# Fitting a minibinder to the small subunit of exodeoxyribonuclease VII

A lone tryptophan, the only one in its chain, offers its broad ring at a helical site lined with aliphatic side chains and scattered charges. It belongs to our target, the exodeoxyribonuclease VII small subunit from an uncultured Mobiluncus species. Every structure and outcome here is computed, and none rests on a binding measurement.

Target sequence: MSEKNAKQTPADPAGKGVAGNEDVSEMSYEAARAELIETVQALENAGAPLEDTLKLWDRGEALASRCQDILDAAQAKLNERMAPAGE

Starting 74-residue minibinder: SLLEEQRLILRLPMRLLRVGIRLAENNGGLSRRTRRAIVSHLRFRLRRTDRQARRVERAMRREARRRGISPANQ

In silico complex, binder last:
């Protein structure tokens, strides 16, 4: 659940077996956007095995959601400033 | 502008959803029923995202029209 194994540091070198898209929740908009673009391009051009492609697609979905969440928050702040202020 | 970023970020998920549909359609390991359900769900998400993108596009046109009217005669 919220306890992500501190012991999985060695798993990063293995890479492909890691199910972690949890790093995505911490990414900046610019970083998530850049990786999303790369991920979409890779998927559109891929001849990779289905399992690898599904993992990459799943990461793309996480990145897209992160980008949308950040933009939604920015829009919400803008809406607060554009609300009828009664000036 | 935030609207320009919103338009862009809606376009990328639309491309991702199209890839997902293609992957599901070409997955010989799925039953026909499962494949149809997945594709139908992804097409629904694609249409929903497209509606959101069109809303942003309308907002961009309204802003551009407002600005095009304002500069000349005040």

The binder lays its first helix along the site. At one end, its L2, E5, Q6 and I9 meet a patch that includes target Y29, L71 and Q75. In the middle, binder L12 rests on target L36 and I37. Farther along, binder L16, V19 and L23 gather around the tryptophan, W57, joined by L42 from the second helix. Binder E5, R15 and R45 form salt bridges with target R33, E44 and E61, respectively.

All mutations are in the binder, and each variant is compared with its parent, the best design so far.

## L23F+R45I

What happens when a leucine becomes aromatic and an arginine becomes hydrophobic? Predicted affinity is essentially unchanged, and the parent stays. Binder L23 packed against target T53 and W57, whereas F23 lies against L50 and T53. In the second helix, I45 cannot keep the salt bridge to target E61 and finds no steady partner. Binder V19 also picks up target E44. Either both mutations are tolerated or their effects cancel.

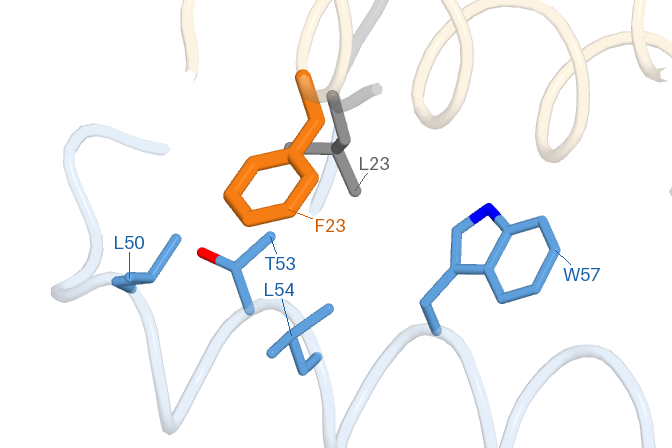
L23F beside target L50, T53, L54 and W57, with the old side chain in gray, the new in orange and target residues in blue. Here and below, any dashes link polar atoms that lie close in one sampled model; a bond that most other predictions lack is treated as absent in the text.

## L23I

Does it matter where this side chain branches? The mutation is predicted to be harmless but brings no advantage, so it is set aside. Isoleucine keeps the contacts with target T53 and W57 and adds L54. This largely nonpolar patch seems to accept either isomer.

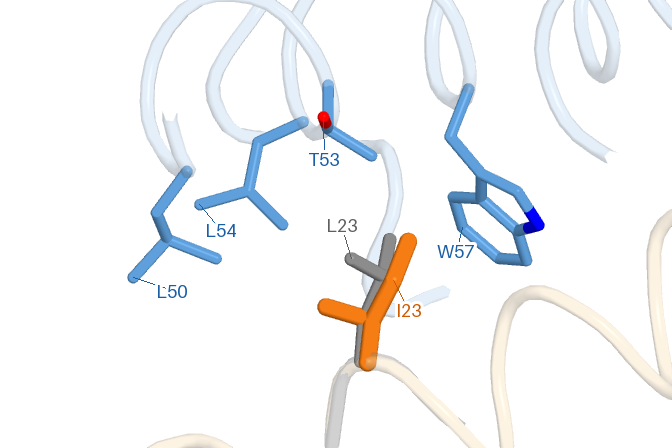
L23I near target T53, L54 and W57, with the old binder laid onto the new pose.

## V19A

How much do two methyl groups count? Here, removing them causes a large predicted loss. Binder V19 rests on target L43 and W57, which alanine scarcely reaches, and the distant hydrogen bond from binder Q6 to target Q75 also disappears. Thinner hydrophobic packing may contribute, although that inference applies only to this parent, which we keep.

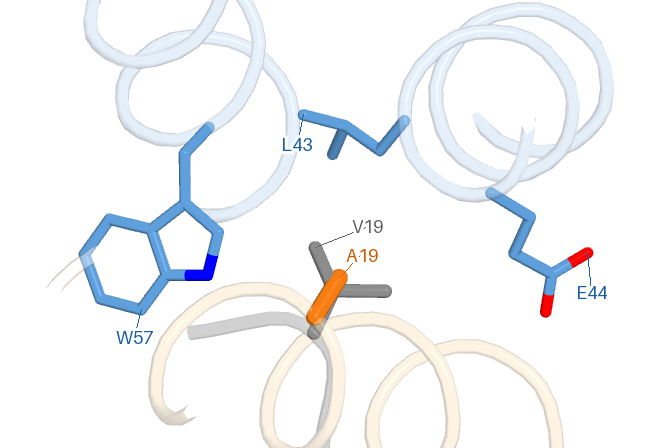
V19A with target L43, E44 and W57.

## E5N+L12F

Suppose we pair a shorter, neutral residue at 5 with a ring at 12? The variant is far inferior by the score and is dropped. N5 retains the hydrogen bond to target Y29 and the packing on Y29 and L71, but loses the salt bridge to target R33. F12 touches target V40 as well as L36 and I37. The missing charge pair and the added bulk are both suspects, and this variant cannot separate them.

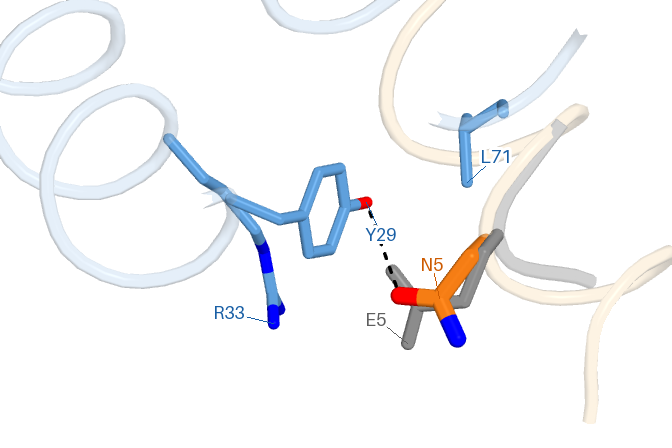
E5N with target Y29, R33 and L71.

## R45H

Can histidine stand in for arginine? Predicted affinity decreases, so R45 remains. Shorter and mostly neutral, histidine gives up the salt bridge to target E61, but so did isoleucine, with no net cost in its variant. Wider shifts may matter more. Binder L16, L17 and V19 gain packing, while R15 leaves target V40, and the hydrogen bonds from binder Q6 to target Q75 and between binder L16 and target W57 are lost.

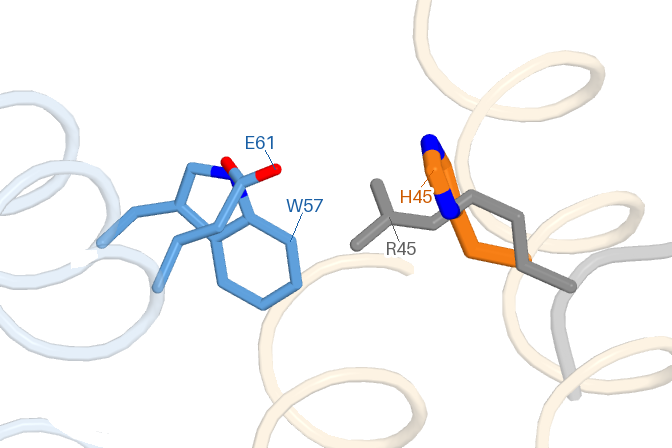
R45H with target W57 and E61.

## L12F

What does the phenylalanine do by itself? It is predicted to be harmful and is not kept. The ring adds target V40 to leucine's partners, L36 and I37, but binder Q6 loses its hydrogen bond to target Q75. Perhaps the bulk disturbs how the helix sits. The predicted loss was larger with E5N present, suggesting that E5N carried a cost of its own.

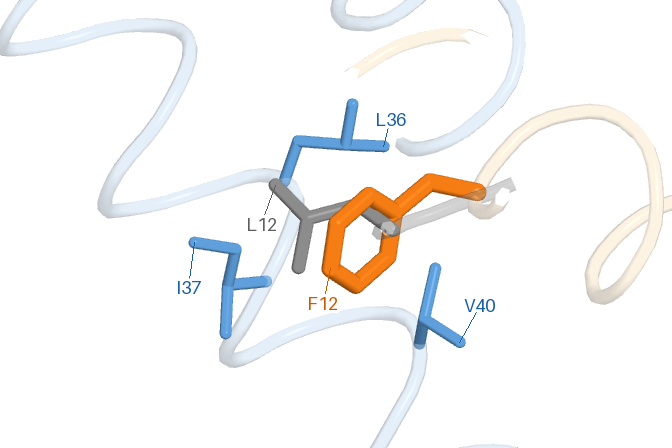
L12F with target L36, I37 and V40.

## L12M

How does a flexible side chain fare in the same place? Methionine also gives a predicted loss, leaving leucine in position. Like phenylalanine, it spans target L36, I37 and V40, and again the bond between binder Q6 and target Q75 is missing. Compact leucine may simply fit this aliphatic surface better than either longer residue.

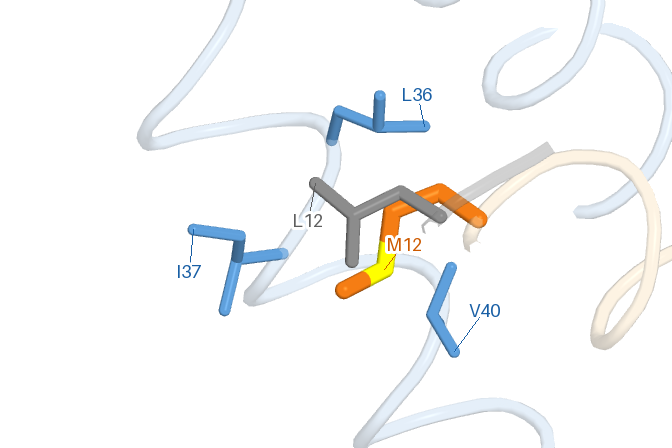
M12 replacing L12 beside target L36, I37 and V40.

## R48A+Q74V

What if two polar side chains give way to small nonpolar ones? Predicted affinity increases, and this variant becomes the parent. Neither binder position 48, in the second helix, nor 74, at the chain's end, has a steady target contact before or after. The contacts therefore offer no explanation. Alanine may favor the helix or ease repulsion in this arginine-rich binder, but neither mutation can be credited individually.

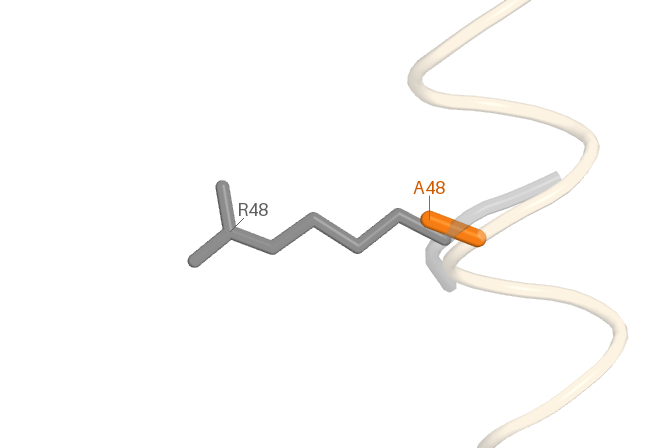
R48A, with no target residue close enough to draw.

## R18I+R33A

And if we replace an arginine in each helix? The result is superior by the score, so both mutations are carried forward. Binder positions 18 and 33 make no lasting contact with the target in either design. Less crowding of positive charge within the binder is a possible cause, though the interface cannot confirm it or apportion the effect.

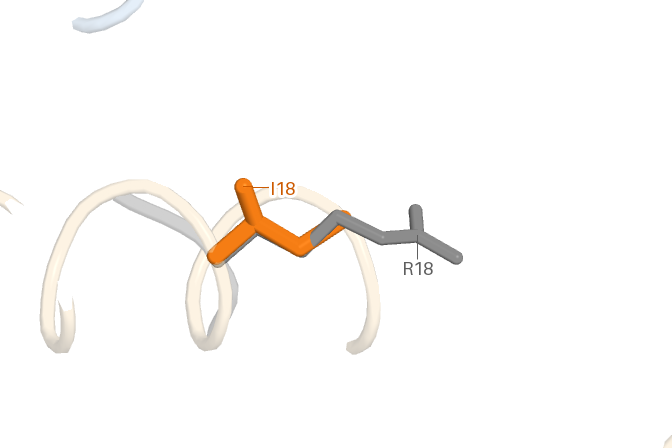
R18I, with no target residue in close range.

## P13T

What comes of exchanging a proline in the first helix for threonine? There is a predicted gain, and T13 joins the parent. Proline packed on target A64, which threonine only grazes, and binder I9 lets go of target Q68. In return, binder L16 gains packing against target W57 and E61, and binder L23 reaches target L54. Proline lacks the backbone NH that a helix uses for hydrogen bonding, so replacing it plausibly lets the helix settle better.

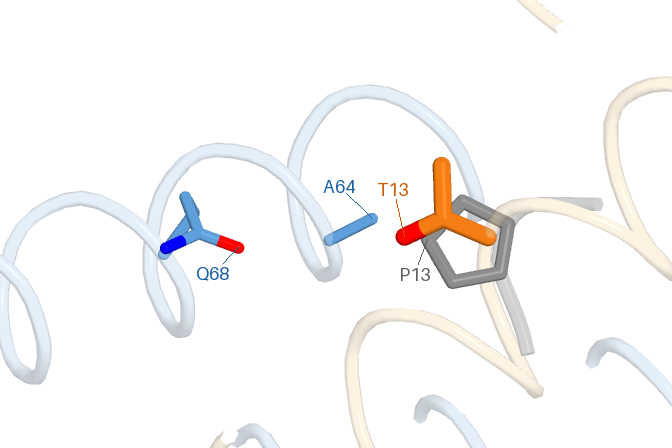
P13T with target A64 and Q68.

## E4S+R65A

Does removing one charge of each sign matter? The score hardly moves, and the parent is retained. Binder positions 4 and 65, in the first and second helices, have no steady target partner with either old or new residues. Removing an arginine outside the interface evidently does not guarantee a predicted gain.

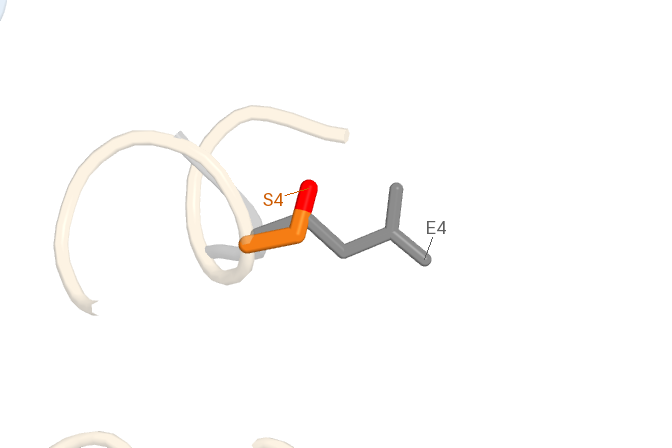
E4S, with no target residue near enough to show.

## R45T

How does threonine do at position 45? It is predicted to be harmless, though without a benefit that would displace R45. The salt bridge to target E61 goes and nothing replaces it. Together with the isoleucine variant, this suggests that the bridge is dispensable and that histidine's penalty had another source.

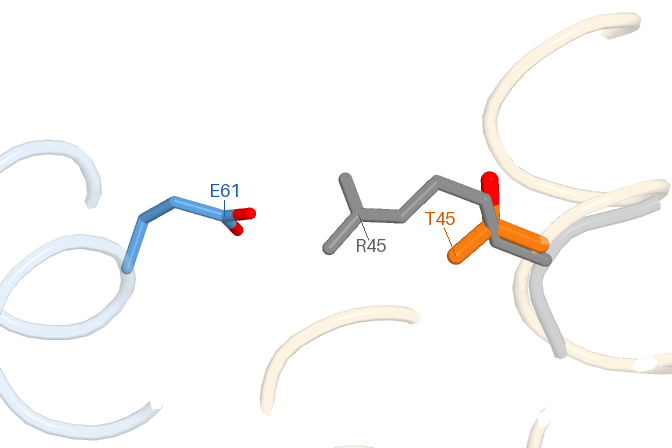
R45T with target E61.

## L17W

What would a tryptophan of the binder's own do? Predicted affinity stays about level, so L17 is kept. Leucine only brushed target E61, while W17 packs against both E61 and W57. Its neighbor, binder L16, loses target V40, so the larger ring may be trading one contact for another.

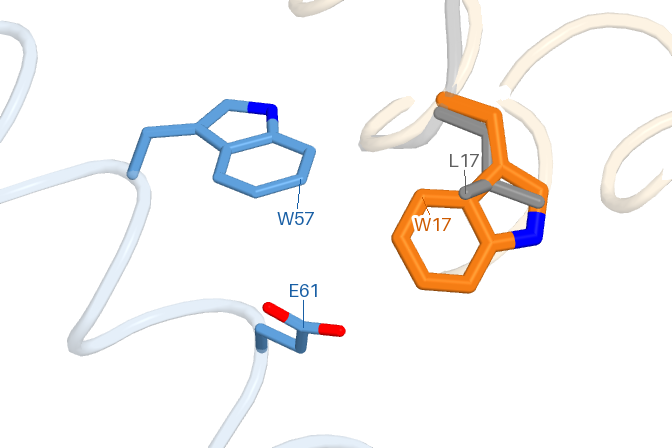
L17W with target W57 and E61.

## I9T+L16I

Can positions 9 and 16 take threonine and isoleucine together? Predicted affinity decreases sharply, and the variant is discarded. Binder I9 had packed on target Y29, C67 and L71. Binder L16 had covered target V40, W57, G60 and E61, with a hydrogen bond to W57 involving the backbone. The binder now adopts a different pose, in which neither new residue holds a steady contact. Threonine is smaller and more polar, and isoleucine branches closer to the backbone, so either could spoil the fit.

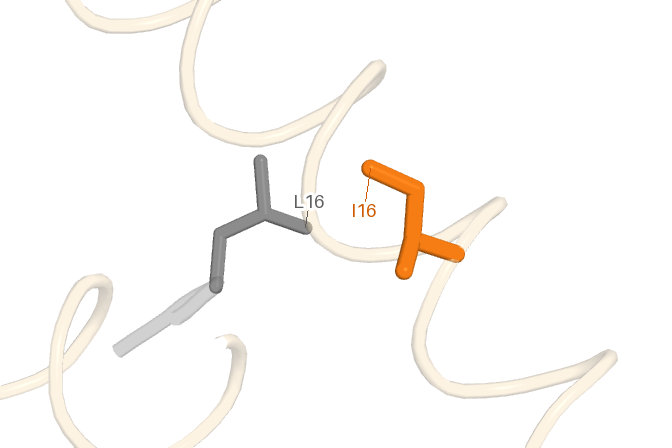
L16I, with the old binder laid onto the new pose and no target residue close enough to draw.

## T13I+I18R

What if position 13 turns hydrophobic while 18 returns to arginine? The variant ties with the parent by the score and is not adopted. I13 packs on target A64 and Q68, where threonine had barely met A64, and R18 remains out of steady contact. Both mutations may be neutral, or extra packing may offset a cost of the arginine.

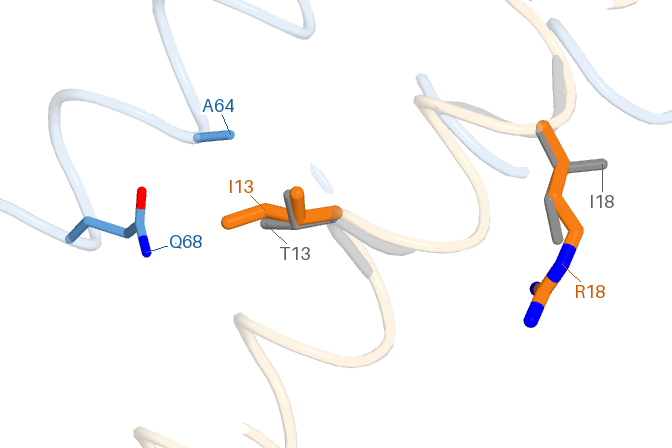
T13I+I18R with target A64 and Q68.

## V19A+L23I

How do these two familiar mutations behave together in the present parent? They are predicted to be harmless, and the parent stands. A19 again scarcely reaches target L43 and W57, while I23 keeps leucine's contacts with target T53, L54 and W57. Binder L2 slips off target L71, and binder L16 off target V40. Why is alanine tolerated now? Either I23 or the mutations adopted since could compensate; the contacts do not say. The earlier large predicted loss evidently depended on context.

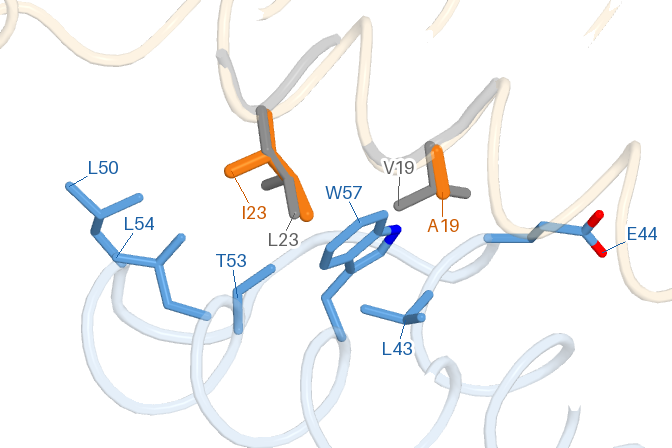
V19A+L23I with target L43, T53, L54 and W57.

## A72D

Does a negative charge near the binder's C-terminus make a difference? There is no appreciable predicted effect, so alanine stays. This loop position has no steady target contact with either residue, and aspartate can presumably just face the solvent.

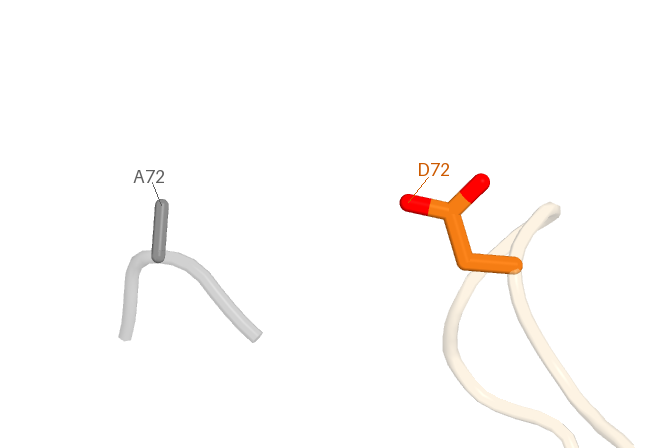
A72D, with the old binder laid onto the new pose and no target residue nearby.

## L10V+L23I

What about a beta-branched residue at both 10 and 23? Predicted affinity holds steady, and neither mutation is kept. Binder position 10 only skims target Q68, whether leucine or valine, and I23 preserves the packing on target T53, L54 and W57. Binder V19 trades target W57 for E44, apparently at little net cost.

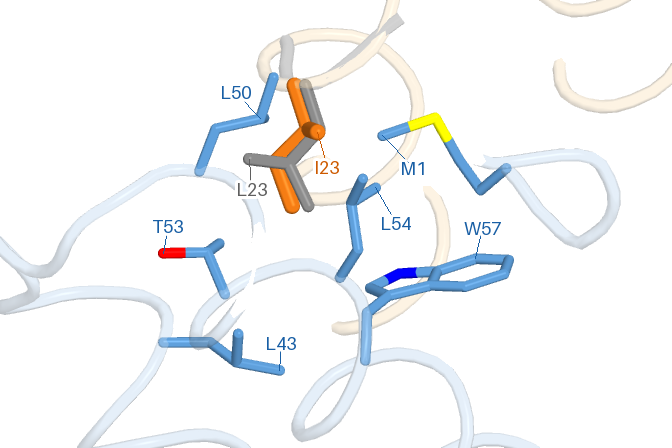
L23I with target L50, T53, L54 and W57.

## The resulting design

The best design carries P13T+R18I+R33A+R48A+Q74V. It is far superior to the start by the score, and its interface is predicted with confidence.

Final sequence: SLLEEQRLILRLTMRLLIVGIRLAENNGGLSRATRRAIVSHLRFRLRATDRQARRVERAMRREARRRGISPANV

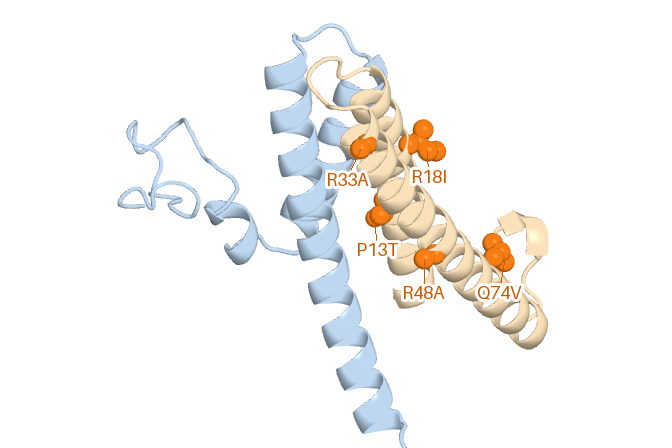
The whole final complex, with the target in pale blue, the binder in pale orange and side chains that differ from the start as orange spheres.

## What does this target want from a binder?

The predictions favor a helix with a stripe of medium-sized aliphatic side chains. Binder I9 sits on target Y29, C67 and L71, and L12 on target L36, I37 and V40. Binder L16 lies against target W57 and its neighbors, with V19, L23 and L42 completing the cluster around the ring. Leucine is preferred at 12, leucine or isoleucine serves at 23, and valine is the safer choice at 19. Positions 9 and 16 are best preserved, although they were only changed together.

Among polar contacts, the predictions favor glutamate at binder position 5, facing target Y29 and R33. The hydrogen bond from binder Q6 to target Q75 vanishes in several inferior variants, but Q6 itself was never mutated. Nor was binder R15, which pairs with target E44. The salt bridge from binder R45 to target E61 appears optional.

The predictions argue against phenylalanine or methionine at 12, proline at 13 and histidine at 45. Extra contacts alone do not ensure a predicted gain. The favored mutations instead remove a proline from the binding helix and replace polar residues, mostly arginines, that make no steady contact with the target.